# A nanobody against a bacterial glutathione S-transferase domain

The target is a glutathione S-transferase domain-containing protein from bacteria.

Target sequence: MILYDANAPGPNPTTVRLFAHERGGLEFDVVTIDLVGLENRKRRYLTDVNARGEVPALRLDDGSVVTEITAICGYFDEVAQGGRPLFGETPQERAVIHMWTRRAYLEAVLPFVNYWRGGEAAENAYRGHRILQPEARRSNRLLAERGLNQFDEDLAGGTYLAGREATMADILLYAFMATVIEGEGINWLNVPQRPNVAAWYKRMAAREASKKMLASLPAHFQN

Starting nanobody, numbered sequentially along the chain: QVQLQESGGGLVQAGDSLRLSCTTSGSISSLFIMGWFRQAPGEEREFGASISNTGIKYYADSVKGRFTISRDNAKNTVYLQMNSLKAEDTAVYYCAALNDFFGSPTKGSIYWGQGTQVTVSS

All structures and outcomes here are computed predictions, not measurements.

## The CDR3 loop and the CDR2 strand

The first mutant changes binder Pro105 to Trp and Lys107 to Tyr. Pro105 rests against target Leu35, Leu38 and Asn40, and its backbone hydrogen-bonds to Asn40 and Arg41; Lys107 only grazes Leu38. Predicted affinity falls sharply, and the starting design remains the running best. The mutant cannot be placed reliably on the target. A bulky indole may fit poorly where proline's compact ring sits, though either edit could be responsible.

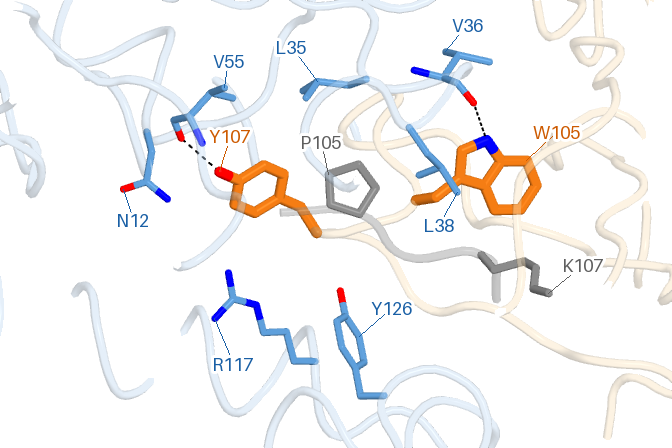
Pro105 to Trp and Lys107 to Tyr near target Leu35, Leu38 and Tyr126, with old side chains gray, new ones orange and target residues blue. Here and below, any dashes link polar atoms that lie close in one sampled model; the discussion ignores those that don't recur across predictions.

In CDR2, the second mutant changes binder Ser50 to Arg and Tyr58 to Asn. Ser50 brushes target Asn7, while Tyr58 lies against Asn7, Ala8 and Ser216. This mutant is expected to be a weaker binder and is set aside. Its binding geometry is uncertain, but asparagine offers much less surface than an aromatic ring, and arginine may crowd the space serine occupies.

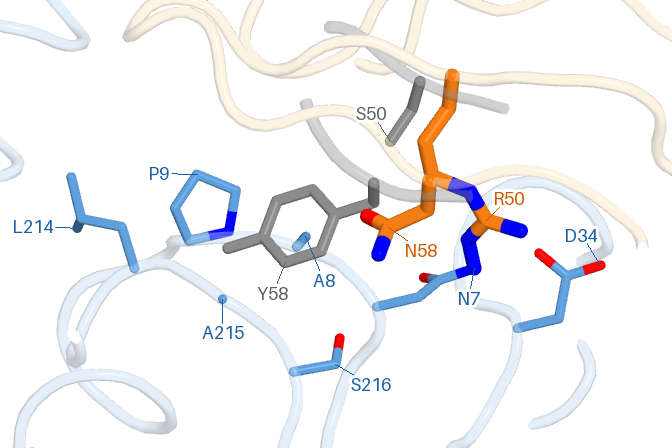
Tyr58 to Asn and Ser50 to Arg beside target Asn7, Ala8 and Ser216.

The third mutant changes binder Gly103 to Glu, Ser104 to Arg, Ser109 to Arg and Ile110 to Asn. Gly103 hydrogen-bonds backbone to backbone with target Val55, and Ser104 contacts Glu54 and bonds through its backbone to Arg41. Ser109 skims Ala125, and Ile110 leans on Val36 and Leu38. The edits are predicted to diminish binding greatly and are dropped. No dependable structure emerges. Long charged side chains could disrupt the close backbone approach, and asparagine is a poor partner for valine and leucine.

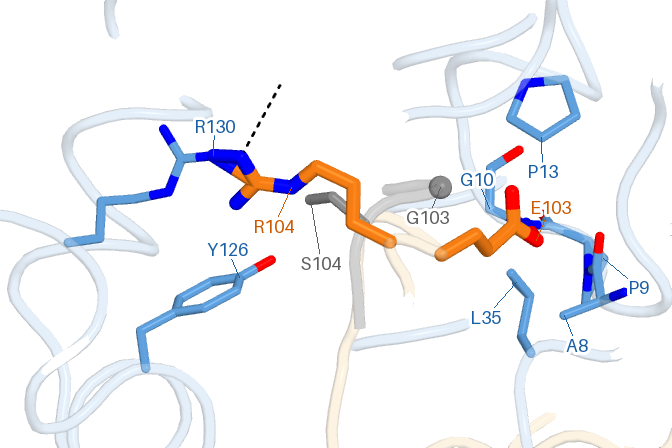
Gly103 to Glu and Ser104 to Arg among target Pro9, Gly10, Leu35 and Tyr126.

## Around binder Phe102 and Gly103

The fourth mutant changes binder Ile56 to Gln, Ala96 to Gly, Phe102 to Leu and Ser109 to Leu. Phe102 nestles among target Pro11, Val113, Trp116 and Arg117, with a backbone hydrogen bond to Asn12. Ile56 touches Leu214, while Ala96 and Ser109 lightly meet Val36 and Ala125, respectively. The combination is expected to reduce affinity severely and is not kept. With no trustworthy placement, one can only suspect that leucine fills the phenyl ring's site poorly or that polar glutamine mismatches Leu214.

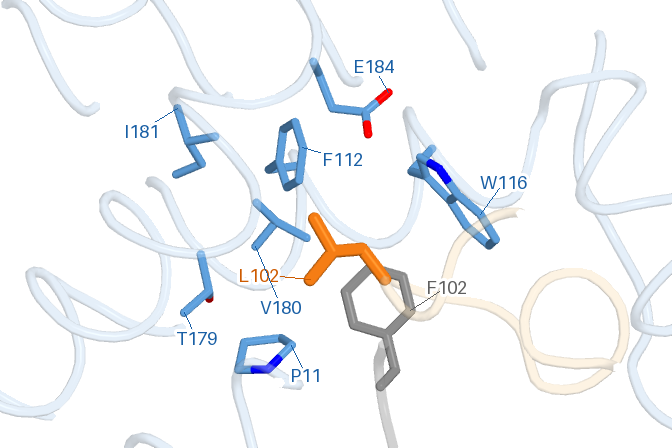
Phe102 to Leu, laid onto the earlier design's pose, near target Pro11, Trp116 and Val180.

The fifth mutant changes binder Tyr58 to Arg and Phe102 to Tyr, the rings beside target Asn7 and Ala8 and beside Pro11 and Trp116, respectively. Predicted affinity drops steeply, so the running best stands. The model finds no convincing complex. Tyrosine's hydroxyl may be unwelcome in a largely nonpolar site, but position 58 also loses its ring, so the causes cannot be separated.

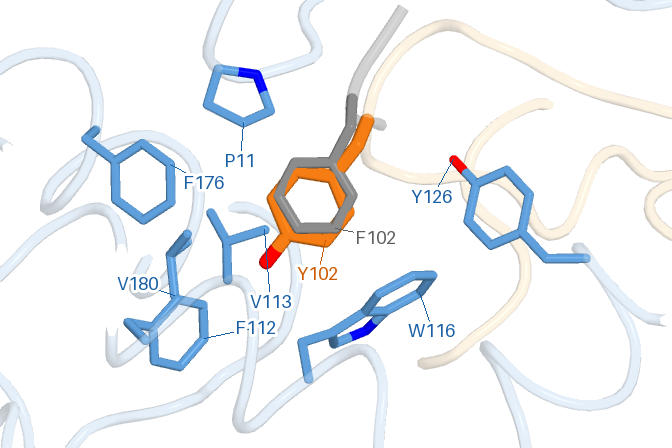
Phe102 to Tyr amid target Pro11, Val113, Trp116 and Phe176.

The sixth mutant changes binder Ile33 to Leu, Gly103 to Ser, Thr106 to Arg and Ser109 to Val. Ile33 touches target Ala8 and Pro9, Gly103 pairs with the Val55 backbone, and Ser109 grazes Ala125. Thr106 contacts His129 and hydrogen-bonds to the Ala125 backbone. This mutant is expected to be a far weaker binder and is discarded. Its position on the target is unresolved. Both replacements of Gly103 accompany large losses, suggesting little room for a side chain, although neither is tested alone.

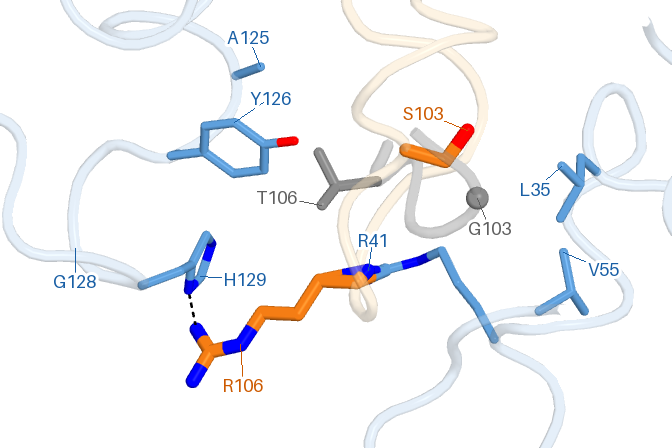
Thr106 to Arg and Gly103 to Ser near target Arg41, Val55, Ala125 and His129.

## Binder positions 101 and 54 and the flank of CDR3

The seventh mutant changes binder Phe101 to Val and Ser109 to Thr. Phe101 lies against target Gly10, and Ser109 makes only glancing contact with Ala125. Predicted affinity is essentially unchanged, and the starting design stays the running best. Val101 meets Pro11, while Thr109 settles against Ala125 and Tyr126. The ring at 101 appears dispensable, unless the two edits offset each other.

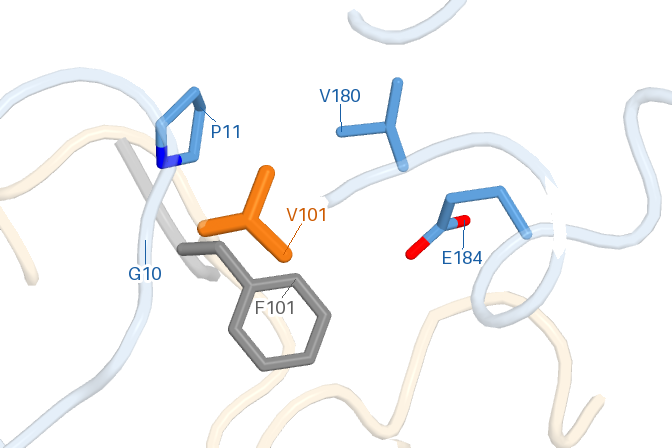
Phe101 to Val near target Gly10 and Pro11.

The eighth mutant changes binder Thr54 to Leu and Gly108 to Ser. Thr54 has no lasting contact with the target, and Gly108 brushes target Asn124 and Ala125. The pair is predicted to boost binding, and this mutant becomes the running best. Leu54 reaches target Pro9, Glu182, Gly183 and Leu214. Ser108 remains in light contact, now also with Arg127, and binder Thr106 loses its hydrogen bond to Ala125. Leucine covering a partly nonpolar patch is the likeliest source of the gain, though that edit is not isolated.

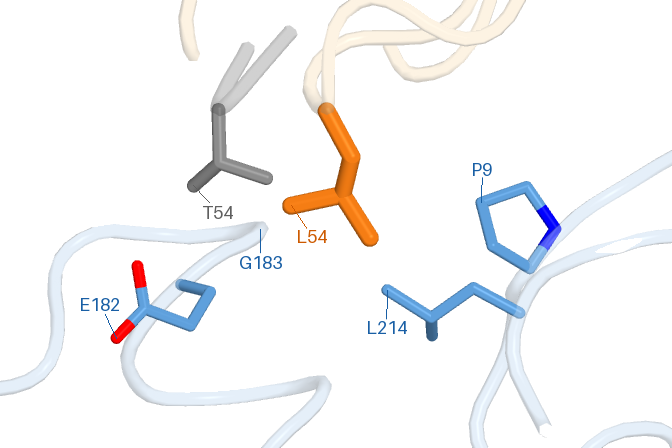
Thr54 to Leu beside target Pro9, Glu182, Gly183 and Leu214.

The ninth mutant changes binder Phe101 to Pro and Thr106 to Ile. In the running best, Phe101 contacts target Pro11, Trp116, Thr179, Val180 and Glu184, and Thr106 touches His129. Predicted affinity rises, and both edits are carried forward. Pro101 keeps just the Trp116 contact, while Ile106 spreads across Arg41, Tyr126 and His129. Binder Asn99 loses a hydrogen bond to the backbone of target Ala121. Isoleucine's added nonpolar surface, or a loop stiffened by proline, may outweigh the lost contacts.

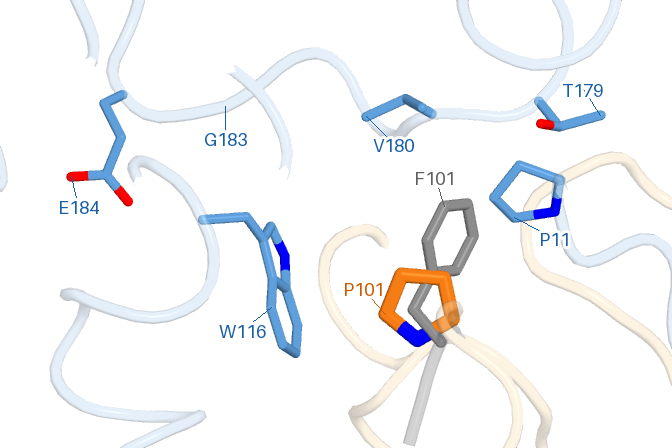
Phe101 to Pro near target Pro11, Trp116, Val180 and Glu184.

## Facing target Leu38 and Leu214

The tenth mutant changes binder Ser30 to Met and Pro105 to Leu. Ser30 makes no consistent contact, whereas Pro105 sits against target Leu35, Leu38 and Asn40. The edits are expected to reduce affinity greatly and are left behind. Met30 also stays clear of the target. Leu105 keeps the backbone bond to Arg41 but trades proline's other contacts for Tyr126. Binder Ser104 loses its own bond to Arg41, although Ser109 gains contact with target Ala125. The loss probably stems from position 105, where proline's shape seems to matter more than hydrophobicity alone.

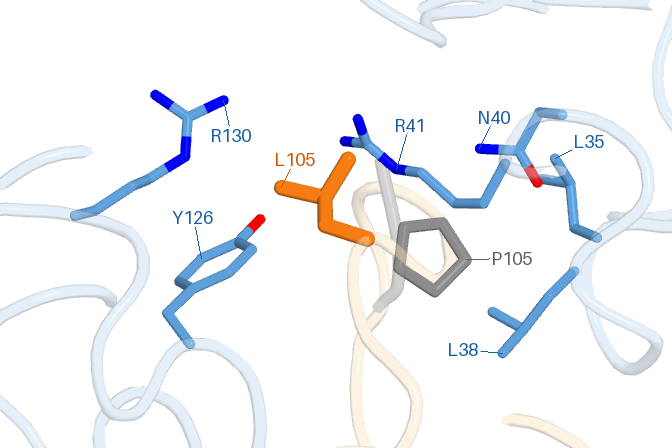
Pro105 to Leu among target Leu35, Leu38, Asn40, Arg41 and Tyr126.

The eleventh mutant changes binder Ile56 to Phe and Ser109 to Gly. Ile56 bridges target Pro9 and Leu214, and Ser109 skims Ala125 and Tyr126. A much weaker binder is expected, so the running best is unchanged. Phe56 touches Ala215 in place of Pro9 and Leu214, while Gly109 forms a backbone hydrogen bond with Ala125. The ring may not fit isoleucine's niche, and glycine may also loosen CDR3.

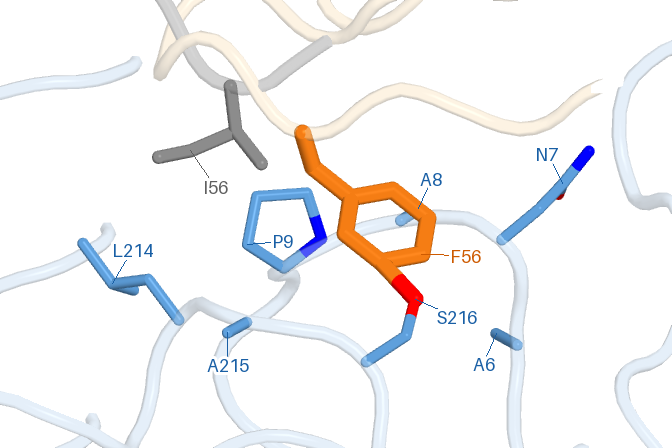
Ile56 to Phe near target Pro9, Leu214 and Ala215.

The twelfth mutant changes binder Tyr58 to Phe, Asp100 to Glu, Lys107 to Pro and Ile110 to Val. Tyr58 contacts target Asn7 and Ala8 and hydrogen-bonds to the backbones of Ala8 and Leu214. Asp100 touches and hydrogen-bonds to Tyr126, Lys107 grazes Leu38, and Ile110 leans on Val36 and Leu38. Together the edits are expected to enhance affinity, making this the new running best.

Phe58 gives up the hydrogen bonds but adds target Pro9 and Ser216 to its contacts. Glu100 keeps the Tyr126 bond and reaches Ala125, Pro107 sits firmly against Leu38, and Val110 retains isoleucine's partners. Elsewhere, binder Phe37 gains target Asp34, binder Leu98 gains target Leu35, and binder Gly103 bonds to the target's Val55 backbone, while binder Phe102 loses target Phe176 and Val180. A snugger overall fit seems likely, but no single edit can take the credit.

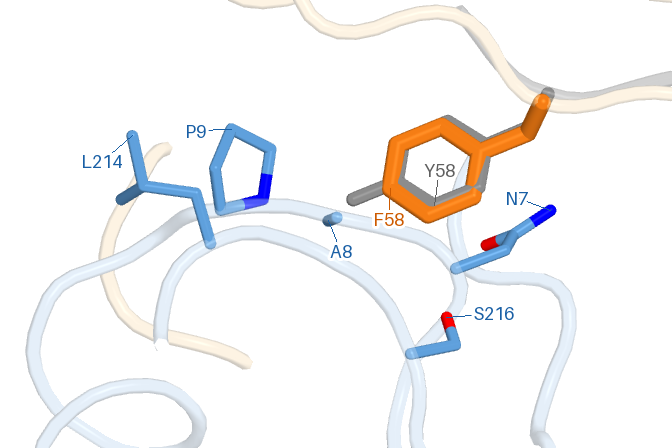
Tyr58 to Phe beside target Asn7, Ala8, Pro9, Leu214 and Ser216.

## The CDR3 tip and the CDR2 turn

The thirteenth mutant changes binder Phe102 to Ile and Pro105 to Leu. Phe102 lies among target Pro11, Val113 and Trp116, and Pro105 against Leu35, Leu38 and Asn40. Predicted affinity falls by a wide margin, and neither edit is retained. No credible arrangement with the target is found. Both replacements are hydrophobic, which again suggests a need for particular shapes, although Leu105 could account for the loss by itself.

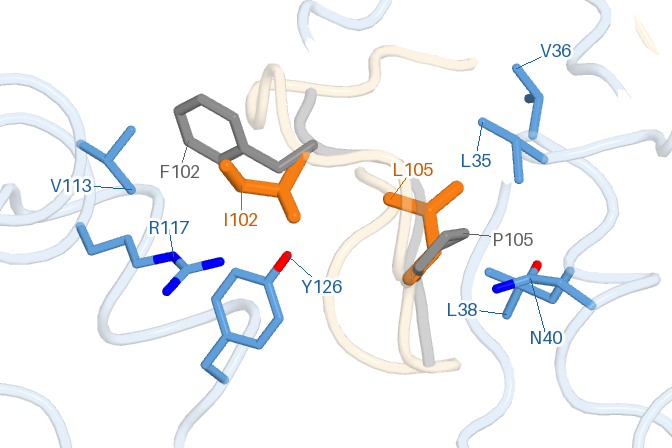
Phe102 to Ile and Pro105 to Leu near target Leu35, Leu38, Asn40 and Val113.

The fourteenth mutant changes binder Asn53 to Tyr and Ile56 to Tyr. Asn53 hydrogen-bonds to target Glu184 and the Gly183 backbone, and Ile56 spans Pro9 and Leu214. The pair is predicted to diminish binding greatly and is not adopted. Tyr53 touches Pro9 and makes neither hydrogen bond, while Tyr56 contacts Leu214 and Ala215 but not Pro9. Binder Ile33 gains target Pro9, but binder Phe32, Phe37 and Leu54 lose target Ala8, Asp34 and Thr179, respectively. The bulky rings probably shift the nanobody's seating.

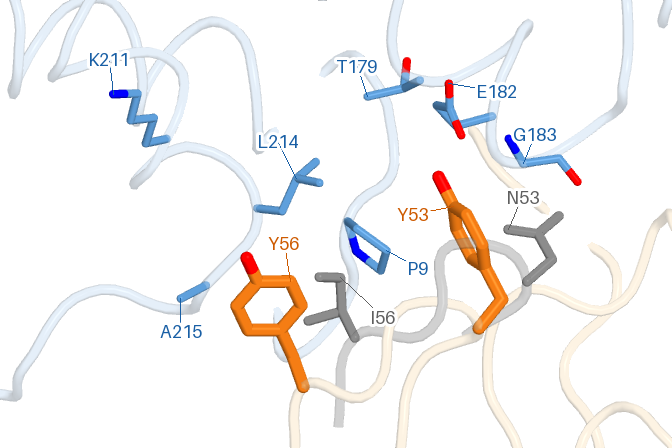
Ile56 to Tyr and Asn53 to Tyr near target Pro9, Gly183, Leu214 and Ala215.

The fifteenth mutant changes binder Ser52 to Met, Asn53 to Arg, Glu100 to Tyr and Pro105 to Ser. Ser52 touches target Pro9, Asn53 bonds to Gly183 and Glu184, Glu100 bonds to Tyr126, and Pro105 rests on Leu35, Leu38 and Asn40. The mutant is expected to be a far weaker binder, and the running best holds. Its structure on the target is too uncertain to interpret. Removing the proline and both hydrogen-bonding side chains plausibly weakens several parts of the interface at once.

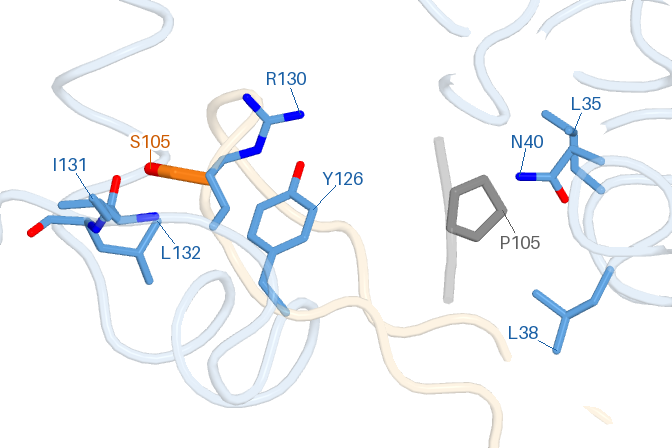
Pro105 to Ser, laid onto the earlier design's pose, near target Leu35, Leu38 and Asn40.

## What the target wants from a binder

The best design overall is the twelfth mutant, which has a confidently modelled interface and is expected to be a far stronger binder than the start. It carries Thr54 to Leu, Tyr58 to Phe, Asp100 to Glu, Phe101 to Pro, Thr106 to Ile, Lys107 to Pro, Gly108 to Ser and Ile110 to Val.

Final sequence: QVQLQESGGGLVQAGDSLRLSCTTSGSISSLFIMGWFRQAPGEEREFGASISNLGIKFYADSVKGRFTISRDNAKNTVYLQMNSLKAEDTAVYYCAALNEPFGSPIPSSVYWGQGTQVTVSS

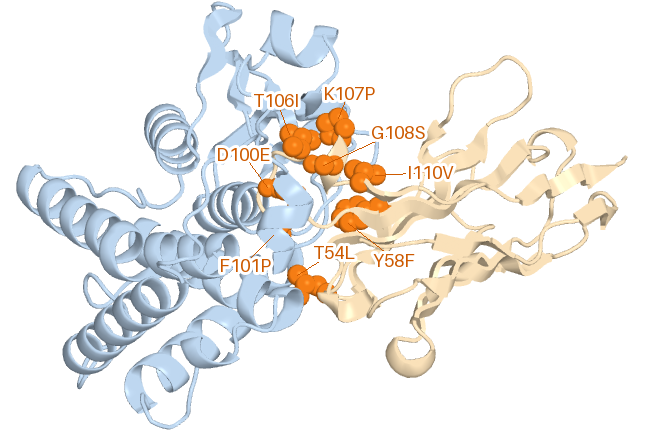
The whole final complex, with the target pale blue, the binder pale orange and side chains that differ from the start as orange spheres.

The predictions favor an intact CDR3 tip on the binder: Phe102 against target Pro11, Val113 and Trp116; Gly103 and Ser104 making backbone bonds to target Val55 and Arg41; and Pro105 against target Leu35, Leu38 and Asn40. Around the tip, they favor compact nonpolar binder residues at 101, 106, 107 and 110, and an acidic residue at 100 bonding to target Tyr126.

In CDR2, they favor aliphatic side chains at 54 and 56 over target Pro9 and Leu214, an aromatic ring at 58 beside target Asn7 and Ala8, and a small hydrogen-bonding asparagine at 53 facing target Gly183 and Glu184.

The predictions argue against replacing binder Asn53, Phe102, Gly103 or Pro105, putting aromatic or polar residues at 56, and removing the ring at 58. Because every mutant combines edits, each of these preferences remains an inference.